Scientist: The target is an 8-oxo-dGTP diphosphatase from Planctomycetota: MKTHSPQVIGIAVLESGGRFLVGCRGSDGPLAGYDEFPGGKCRADESPAACAVRECGEETGLAVEAVELLLRREFAYAHATVDLHFWRCRPVDTTGDAAPENGFRWVTADELATLHFPEANAPLLELLRSL

The starting antibody Fv is: VH: QVQLVQSGAEVKKPGSSVKVSCKASGGSISDPDISWVRQAPGQGLEYLGWIDAKFPGKKYNEKFKGRVTITADKSTSTAYMELSSLRSEDTAVYYCARLGINRRKKENTDYWGQGTMVTVSS VL: DVVMTQSPLSLPVTLGQPASISCRSSQSLLDYYEDNMLYWFQQRPGQSPRRLIYKGSNRDSGVPDRFSGSGSGTDFTLKISRVEAEDVGVYYCMQLDGDDGTFGQGTKLEIK

Structure prediction before any mutation:
């Protein structure tokens, strides 16, 4: 088994009421301060969809379900090669008043276009604009 | 405040099985992963595996393939580790722990059970 | 599998002096988010382990500031700026990537 396979990343594009949930990457590293969706590294026996759901729950406190794969993209950063899976998600409990945790916020599609996402996200942002 | 309370010490014969429980109080077993770690007398720490009851998933250290089973009961906030076909070298203190990190939180801490001594002898 | 190698395995230190423990990983622990999946634990005699450092350099809650972690990728260091009597014990590095965990062999810190 190769030890240099791309890191598989599950990303939750959480959508509700025409808005998207976004956060801000911390102050470490070259992408510090960039906007991002909830997400993380998949576990060894975890589908990217399940990973997106788990990471969203862990990072934001919001329970979600995966709806569809929006985009898959392999990308080579200087520090890692990644296999990004962007899953459209929706809240499980649409009657909930739960505020997202850890500085995540809801933004409109127009607001999304003004944010600073990592380069690998560009095709996703174009896709979300066309809706 | 989270506490992990483990079942009591056990003395077992070679070839038998042991099941150690780990009950979470002051929090839920399903919030972060529960990991299992052991330490033979005078030896270092050895990772056994983990379970996540909230987002179903588990993994075992391949060294113990086929002999270790990790389960969780969300309704009682209790995780279990069962080790079968016991050998004398399985004599160790067995710990449960919450080692999960939320990369978004500014403060993190771990929680460890008190340890369960399992002695395998005839 | 990831191999974690600590040095030294035995570390006698004069009270009040600094101590330094090295941990090397057989492969990079740096993930996509630029977090190092490397952790440091302390085990005092007769006690359960306690995490000191997460993600290479972040102190856990309640850990004194004389403990610091540094390094990235494959090479990591735990430093104690001024060793106190209560620091006697065994120190472990650990790789934990949310899926698998591997401890180093341990470093026994003693007051000489």
């Amino acid at each position: 088994m190769k030890t240099h396979s791309p890191q598989v990343i599950g990303i939750a594009v959480l959508e509700s009421g025409g808005r998207f949930l976004v956060g801000c990457r911390g102050s470490d590293g070259p992408l510090a301060g960039y906007d991002e969706f909830p997400g993380g590294k998949c576990r060894a026996d975890e589908s990217p969809a399940a990973c997106a759901v788990r990471e969203c729950g862990e990072e934001t406190g919001l329970a979600v379900e995966a709806v569809e794969l929006l985009l898959r993209r392999e990308f080579a950063y200087a520090h890692a090669t990644v296999d990004l899976h962007f899953w459209r998600c929706r809240p499980v409990d649409t009657t909930g008043d739960a505020a997202p945790e850890n500085g995540f916020r809801w933004v409109t599609a127009d607001e999304l276009a003004t944010l600073h996402f990592p380069e690998a996200n560009a095709p996703l942002l174009e896709l979300l604009r066309s809706l | 405040q989270v506490q992990l309370v483990q079942s009591g010490a056990e003395v077992k014969k070679p070839g038998s099985s042991v099941k150690v429980s780990c009950k979470a109080s002051g929090g839920s077993i399903s919030d972060p992963d529960i990991s299992w770690v052991r330490q033979a007398p005078g030896q270092g720490l050895e990772y056994l595996g983990w379970i996540d009851a909230k987002f179903p998933g588990k993994k075992y250290n391949e060294k113990f393939k086929g002999r270790v089973t990790i389960t969780a009961d969300k309704s009682t906030s209790t995780a279990y580790m069962e080790l079968s076909s016991l050998r004398s070298e399985d004599t160790a203190v067995y710990y449960c722990a919450r080692l999960g990190i939320n990369r978004r939180k500014k403060e993190n801490t771990d929680y460890w059970g008190q340890g369960t001594m399992v002695t395998v002898s005839s | 599998d990831v191999v974690m190698t600590q040095s030294p395995l035995s570390l006698p230190v004069t009270l009040g002096q600094p101590a330094s423990i090295s941990c090397r990983s057989s492969q990079s622990l740096l993930d996509y988010y630029e977090d190092n999946m490397l952790y440091w634990f302390q085990q005092r005699p007769g006690q359960s382990p306690r995490r000191l450092i997460y993600k290479g350099s972040n102190r856990d809650s309640g850990v004194p500031d004389r403990f610091s972690g540094s390094g990235s990728g494959t090479d990591f260091t735990l430093k104690i700026s001024r060793v106190e009597a209560e620091d006697v014990g065994v120190y472990y590095c650990m790789q934990l990537d949310g899926d698998d965990g591997t401890f180093g062999q341990g470093t026994k810190l003693e007051i000489k």

What does the site look like?

Colleague: H: and L: mark the heavy and light chains, target residues have no prefix, and numbering is sequential along each chain. CDR-H2 meets R43, CDR-H3 reaches the acidic E36, E58 and E59, and CDR-L1 lies among R25, P30, G40 and H79. CDR-L3 contacts K41, R43 and A44. Every structure and effect here comes from a prediction, with nothing measured in a lab.

Scientist: What does L:Y33H do?

Colleague: It is expected to enhance affinity greatly, and this design becomes the template. Tyrosine rests against R25 and G40 and hydrogen-bonds to the G39 and G40 backbones; histidine keeps only the G39 bond. L:Y32 and L:E34 now engage R25, so the smaller ring may give its neighbours access to that arginine.

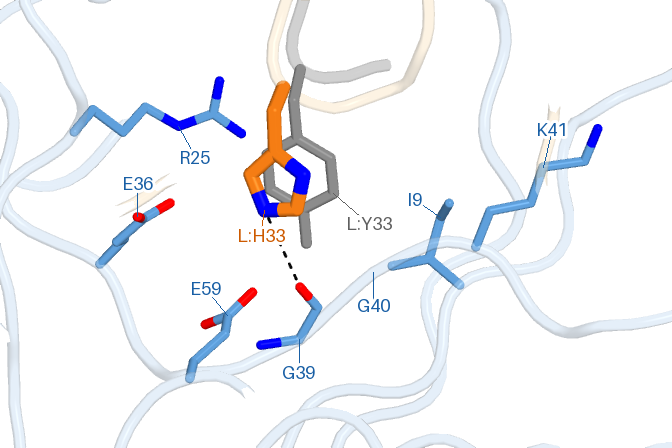
L:Y33H near R25, G39 and G40, with the old side chain gray, the new one orange and target residues blue. Dashes in these pictures mark polar contacts in a single prediction; some don't hold up in repeat predictions, and the text doesn't count them.

Scientist: How about H:R104K, L:L30M and L:Y32V?

Colleague: They are predicted to be strongly deleterious. In the template, H:R104 forms salt bridges with E36 and E59, the L:L30 backbone bonds to Q7, and L:Y32 lies against I9 and L84. The variant cannot be placed reliably, leaving its contacts unknown.

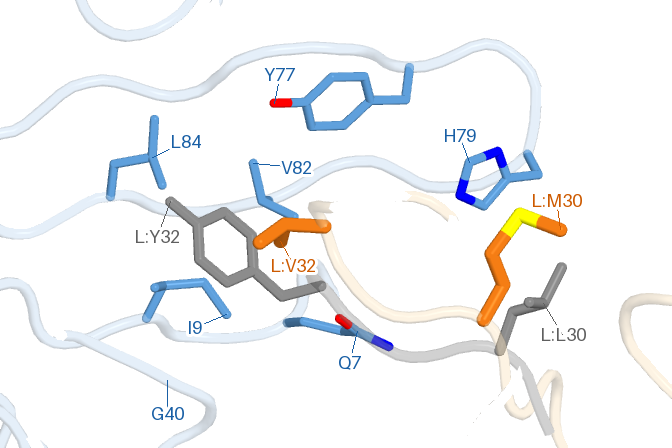
L:Y32V and L:L30M near Q7, I9 and H79.

Scientist: And L:Q27I with L:E34I?

Colleague: That pair is expected to reduce affinity sharply. L:Q27 only grazes M1, a contact isoleucine drops. L:I34 settles against P30, L31 and H79 but gives up the R25 salt bridge and a bond to the L31 backbone, perhaps a poor trade.

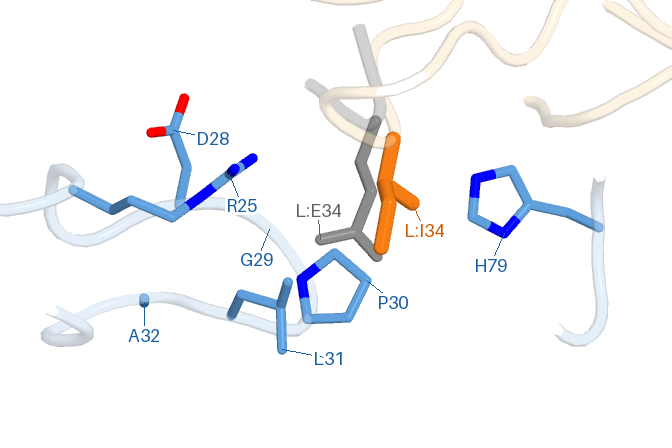
L:E34I beside R25, P30, L31 and H79.

Scientist: What about H:F55Y with L:E34G?

Colleague: The prediction is neutral, so the template stays. H:Y55 keeps the contacts with R43, R54 and E58, while L:G34 merely brushes P30 and H79. The R25 salt bridge disappears here too, so its loss alone probably cannot explain the isoleucine design.

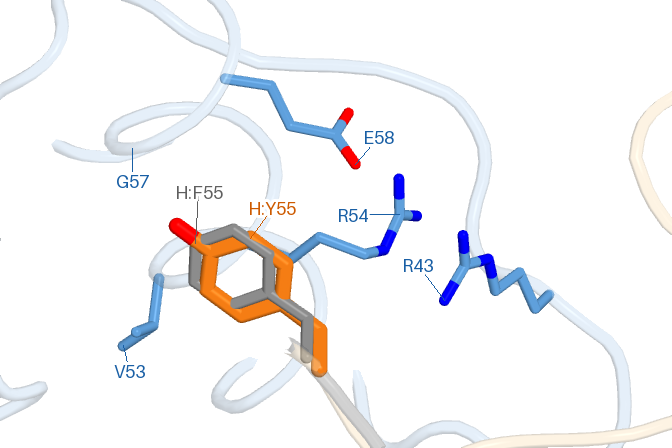
H:F55Y beside R43, R54 and E58.

Scientist: Suppose we combine H:R104Y and L:E34Y?

Colleague: This is predicted to be beneficial, and both changes enter the template. H:Y104 replaces arginine's salt bridges with a hydrogen bond to E36 and packing against E36, E59 and F104. L:Y34 leaves R25 and covers P30, L31 and H79. Broad rings may suit both surfaces, though their contributions cannot be separated.

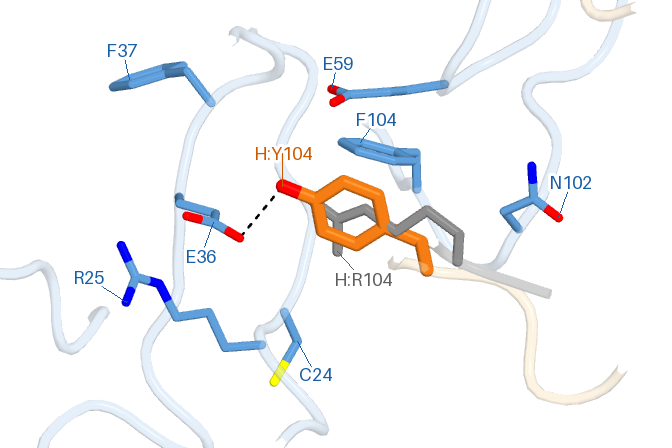
H:R104Y among E36, E59 and F104.

Scientist: What comes of H:P32F, H:D33P and L:M37E?

Colleague: Together they are expected to reduce affinity. H:P33 loses aspartate's salt bridge with R43, a possible cause. Neither of the other positions holds a stable target contact before or after.

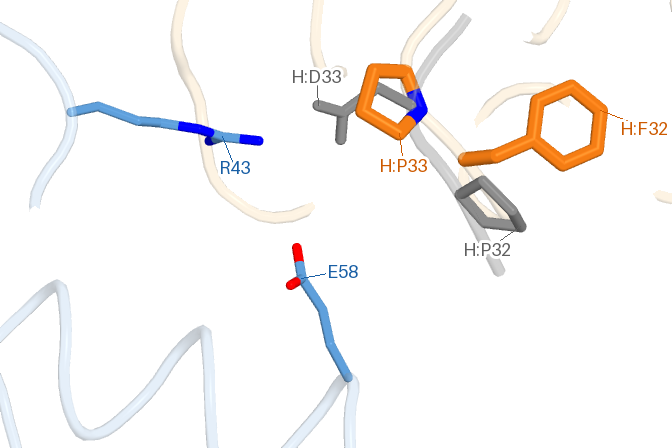
H:D33P and H:P32F with R43 and E58.

Scientist: And H:W50D alone?

Colleague: It is predicted to be highly deleterious. Tryptophan lies against R43, whereas aspartate makes no lasting contact, and H:D52 also stops packing there. An aromatic face seems to serve this arginine better than a short acid, despite the complementary charge.

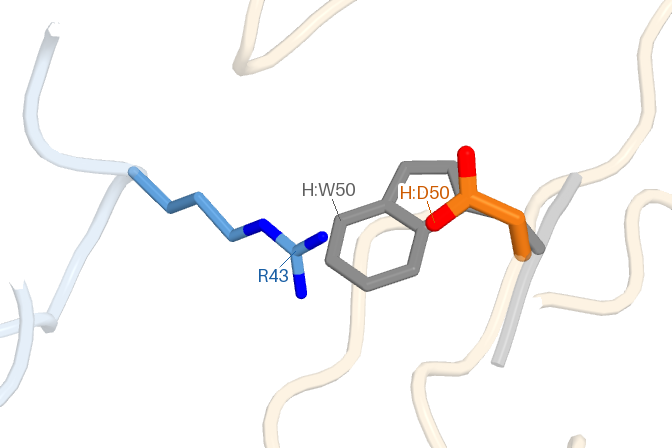
H:W50D beside R43.

Scientist: What if H:D33P and L:M37E come with L:L96N?

Colleague: That design is expected to enhance affinity and becomes the template. H:P33 again gives up the R43 salt bridge, but L:E37 now pairs with K41 in place of L:D97, and H:R103 gains bonds to G39 and E59. Position L:96 has no stable target contact either way. The difference from the earlier combination could reflect an indirect effect of L:N96, retaining H:P32, or both.

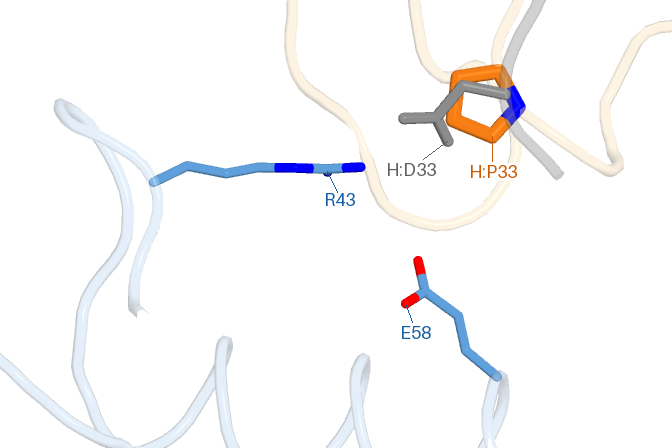
H:D33P with R43 and E58.

Scientist: How do H:R103K, H:Y104G and H:K105Y fare?

Colleague: They are predicted to be deleterious. H:K103 trades the G39 bond and E59 salt bridge for pairing with E36, and glycine removes the ring lying against E36, E59 and F104. H:Y105 gains packing against E58, apparently too little to compensate.

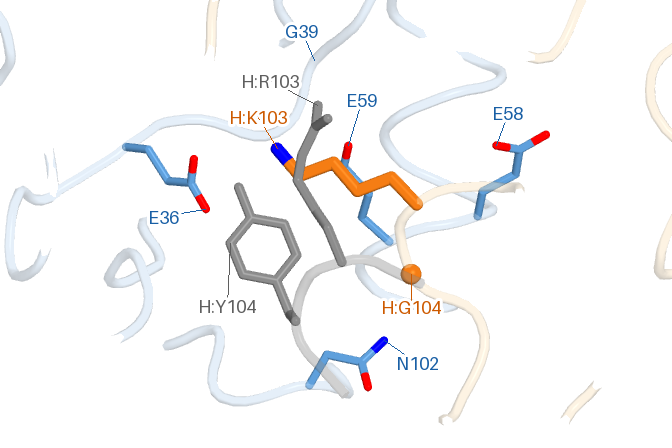
H:Y104G and H:R103K near E36, G39 and E59, with the old binder laid onto the new pose.

Scientist: What about L:Y34K?

Colleague: Expect a large reduction in predicted affinity. Tyrosine covers P30, L31 and H79, while the lysine design has no dependable modelled arrangement. Losing the ring and putting a positive charge near R25 are both plausible causes.

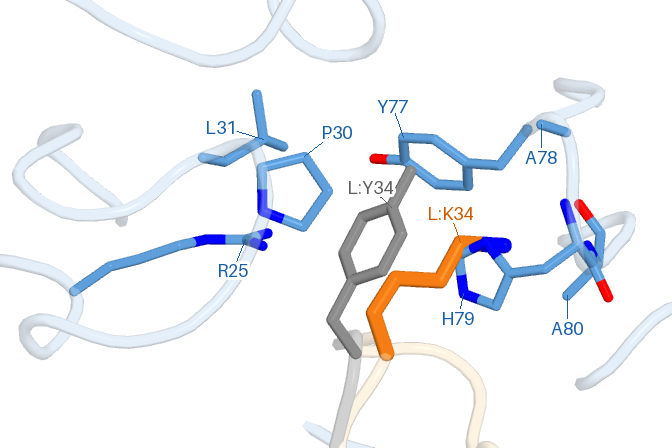
L:Y34K near R25, P30, L31 and H79, with the variant laid onto the template's pose.

Scientist: And H:W50Q, H:D52E and H:N102P?

Colleague: The prediction is strongly deleterious. H:E52 keeps the R43 salt bridge, but H:Q50 loses the packing there, and proline cannot supply asparagine's hydrogen bonds to the E58 and E59 backbones. The binder also shifts, making blame hard to assign.

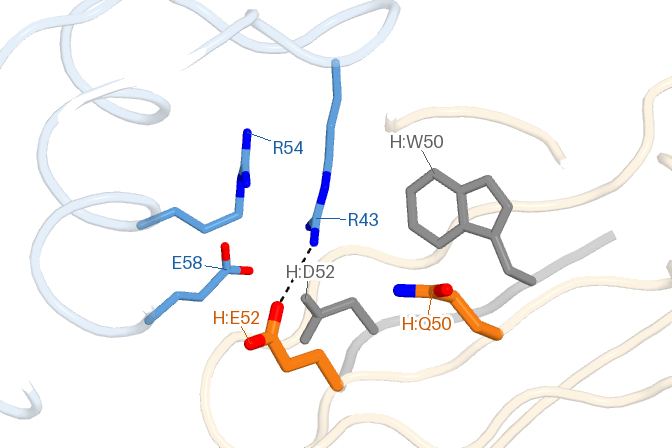
H:D52E and H:W50Q near R43, R54 and E58.

Scientist: What happens with H:W50F, H:R103I and L:D99R?

Colleague: They are expected to reduce affinity greatly. Phenylalanine still meets R43, but H:I103 loses G39 and E59, and L:R99 loses R43 and the A44 backbone bond. An arginine may be repelled so close to R43. The salt bridge between L:E37 and K41 also goes.

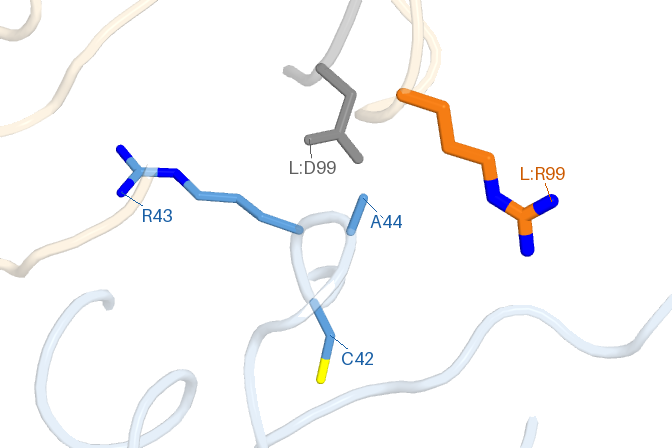
L:D99R beside C42, R43 and A44.

Scientist: How about H:P33Y with L:D31Y?

Colleague: That pair is predicted to be deleterious. H:Y33, like proline, hardly reaches R43. L:Y31 keeps K41 and adds Q7 but loses the backbone bond to H79, while L:Y32 comes off K41. The extra bulk may disturb the loop's fit.

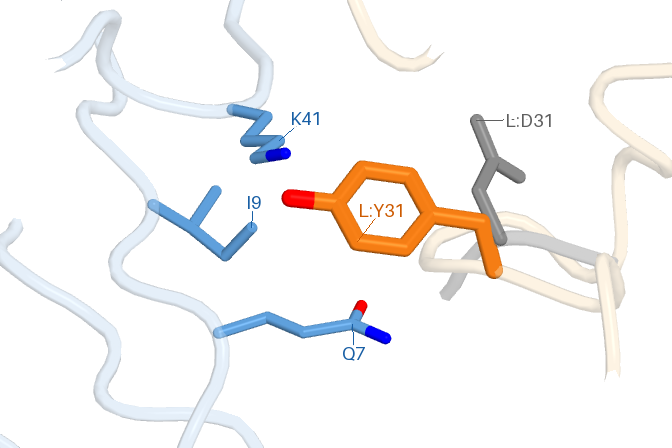
L:D31Y near Q7, I9 and K41.

Scientist: And H:N102S, L:Y34L and L:G101A?

Colleague: Reduced affinity is expected. The shorter H:S102 loses the bonds to the E58 and E59 backbones, and L:L34 keeps P30 and H79 but misses L31. Position L:101 has no persistent contact in either design. Elsewhere, L:E37 loses its K41 salt bridge.

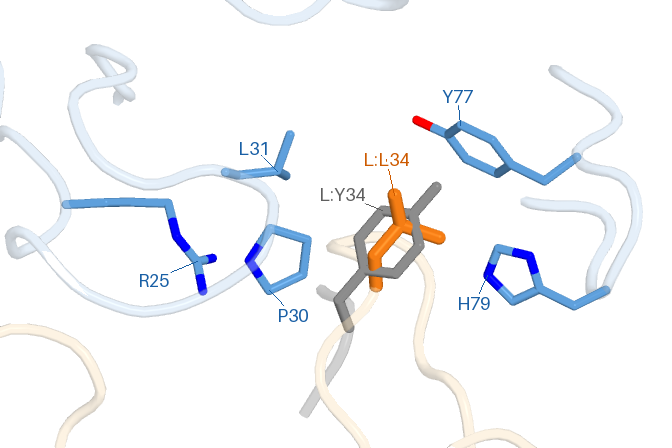
L:Y34L beside P30, L31 and H79.

Scientist: What do H:P33Q and H:F55Y do?

Colleague: They are predicted to be neutral, leaving the template unchanged. H:Q33 gains a hydrogen bond to R43, while H:Y55 keeps R43 and R54 but loses V53 and E58. The effects may cancel, or each may be small.

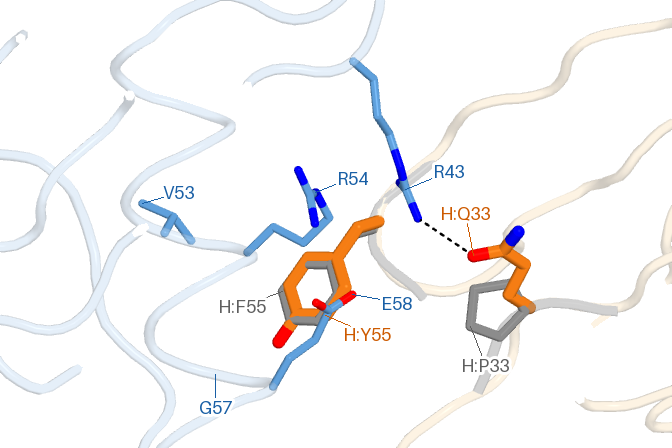
H:F55Y and H:P33Q near R43, V53, R54 and E58.

Scientist: Which design is best overall?

Colleague: The one carrying H:D33P, H:R104Y, L:Y33H, L:E34Y, L:M37E and L:L96N. Its interface is modelled with confidence, and its predicted affinity is far better than the start's. Its sequence is: VH: QVQLVQSGAEVKKPGSSVKVSCKASGGSISDPPISWVRQAPGQGLEYLGWIDAKFPGKKYNEKFKGRVTITADKSTSTAYMELSSLRSEDTAVYYCARLGINRYKKENTDYWGQGTMVTVSS VL: DVVMTQSPLSLPVTLGQPASISCRSSQSLLDYHYDNELYWFQQRPGQSPRRLIYKGSNRDSGVPDRFSGSGSGTDFTLKISRVEAEDVGVYYCMQNDGDDGTFGQGTKLEIK

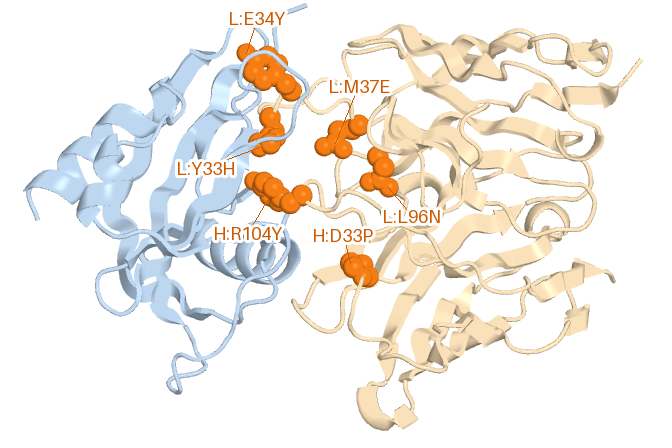
The whole final complex, with the target pale blue, the binder pale orange and side chains that differ from the start as orange spheres.

Scientist: So what does this target want from a binder?

Colleague: Single changes give the clearest lessons: the predictions favor histidine over tyrosine at L:33, tyrosine over lysine at L:34 against P30, L31 and H79, and tryptophan over aspartate at H:50 against R43.

Less directly, they favor an acid at H:52 for R43, an aromatic at H:55 for R54, L:D99 for the A44 backbone, and L:Y32 against I9. L:E37 can pair with K41, depending on its surroundings. The acidic patch appears to suit a mixture, with H:N102 donating hydrogen bonds, H:R103 supplying positive charge and H:Y104 providing a polar ring.

They argue against lysine at L:34, stripping the rings from H:50 or L:32, and probably arginine at L:99. Salt bridges need not all be preserved, since favored designs give some up while gaining aromatic packing or other charge pairs.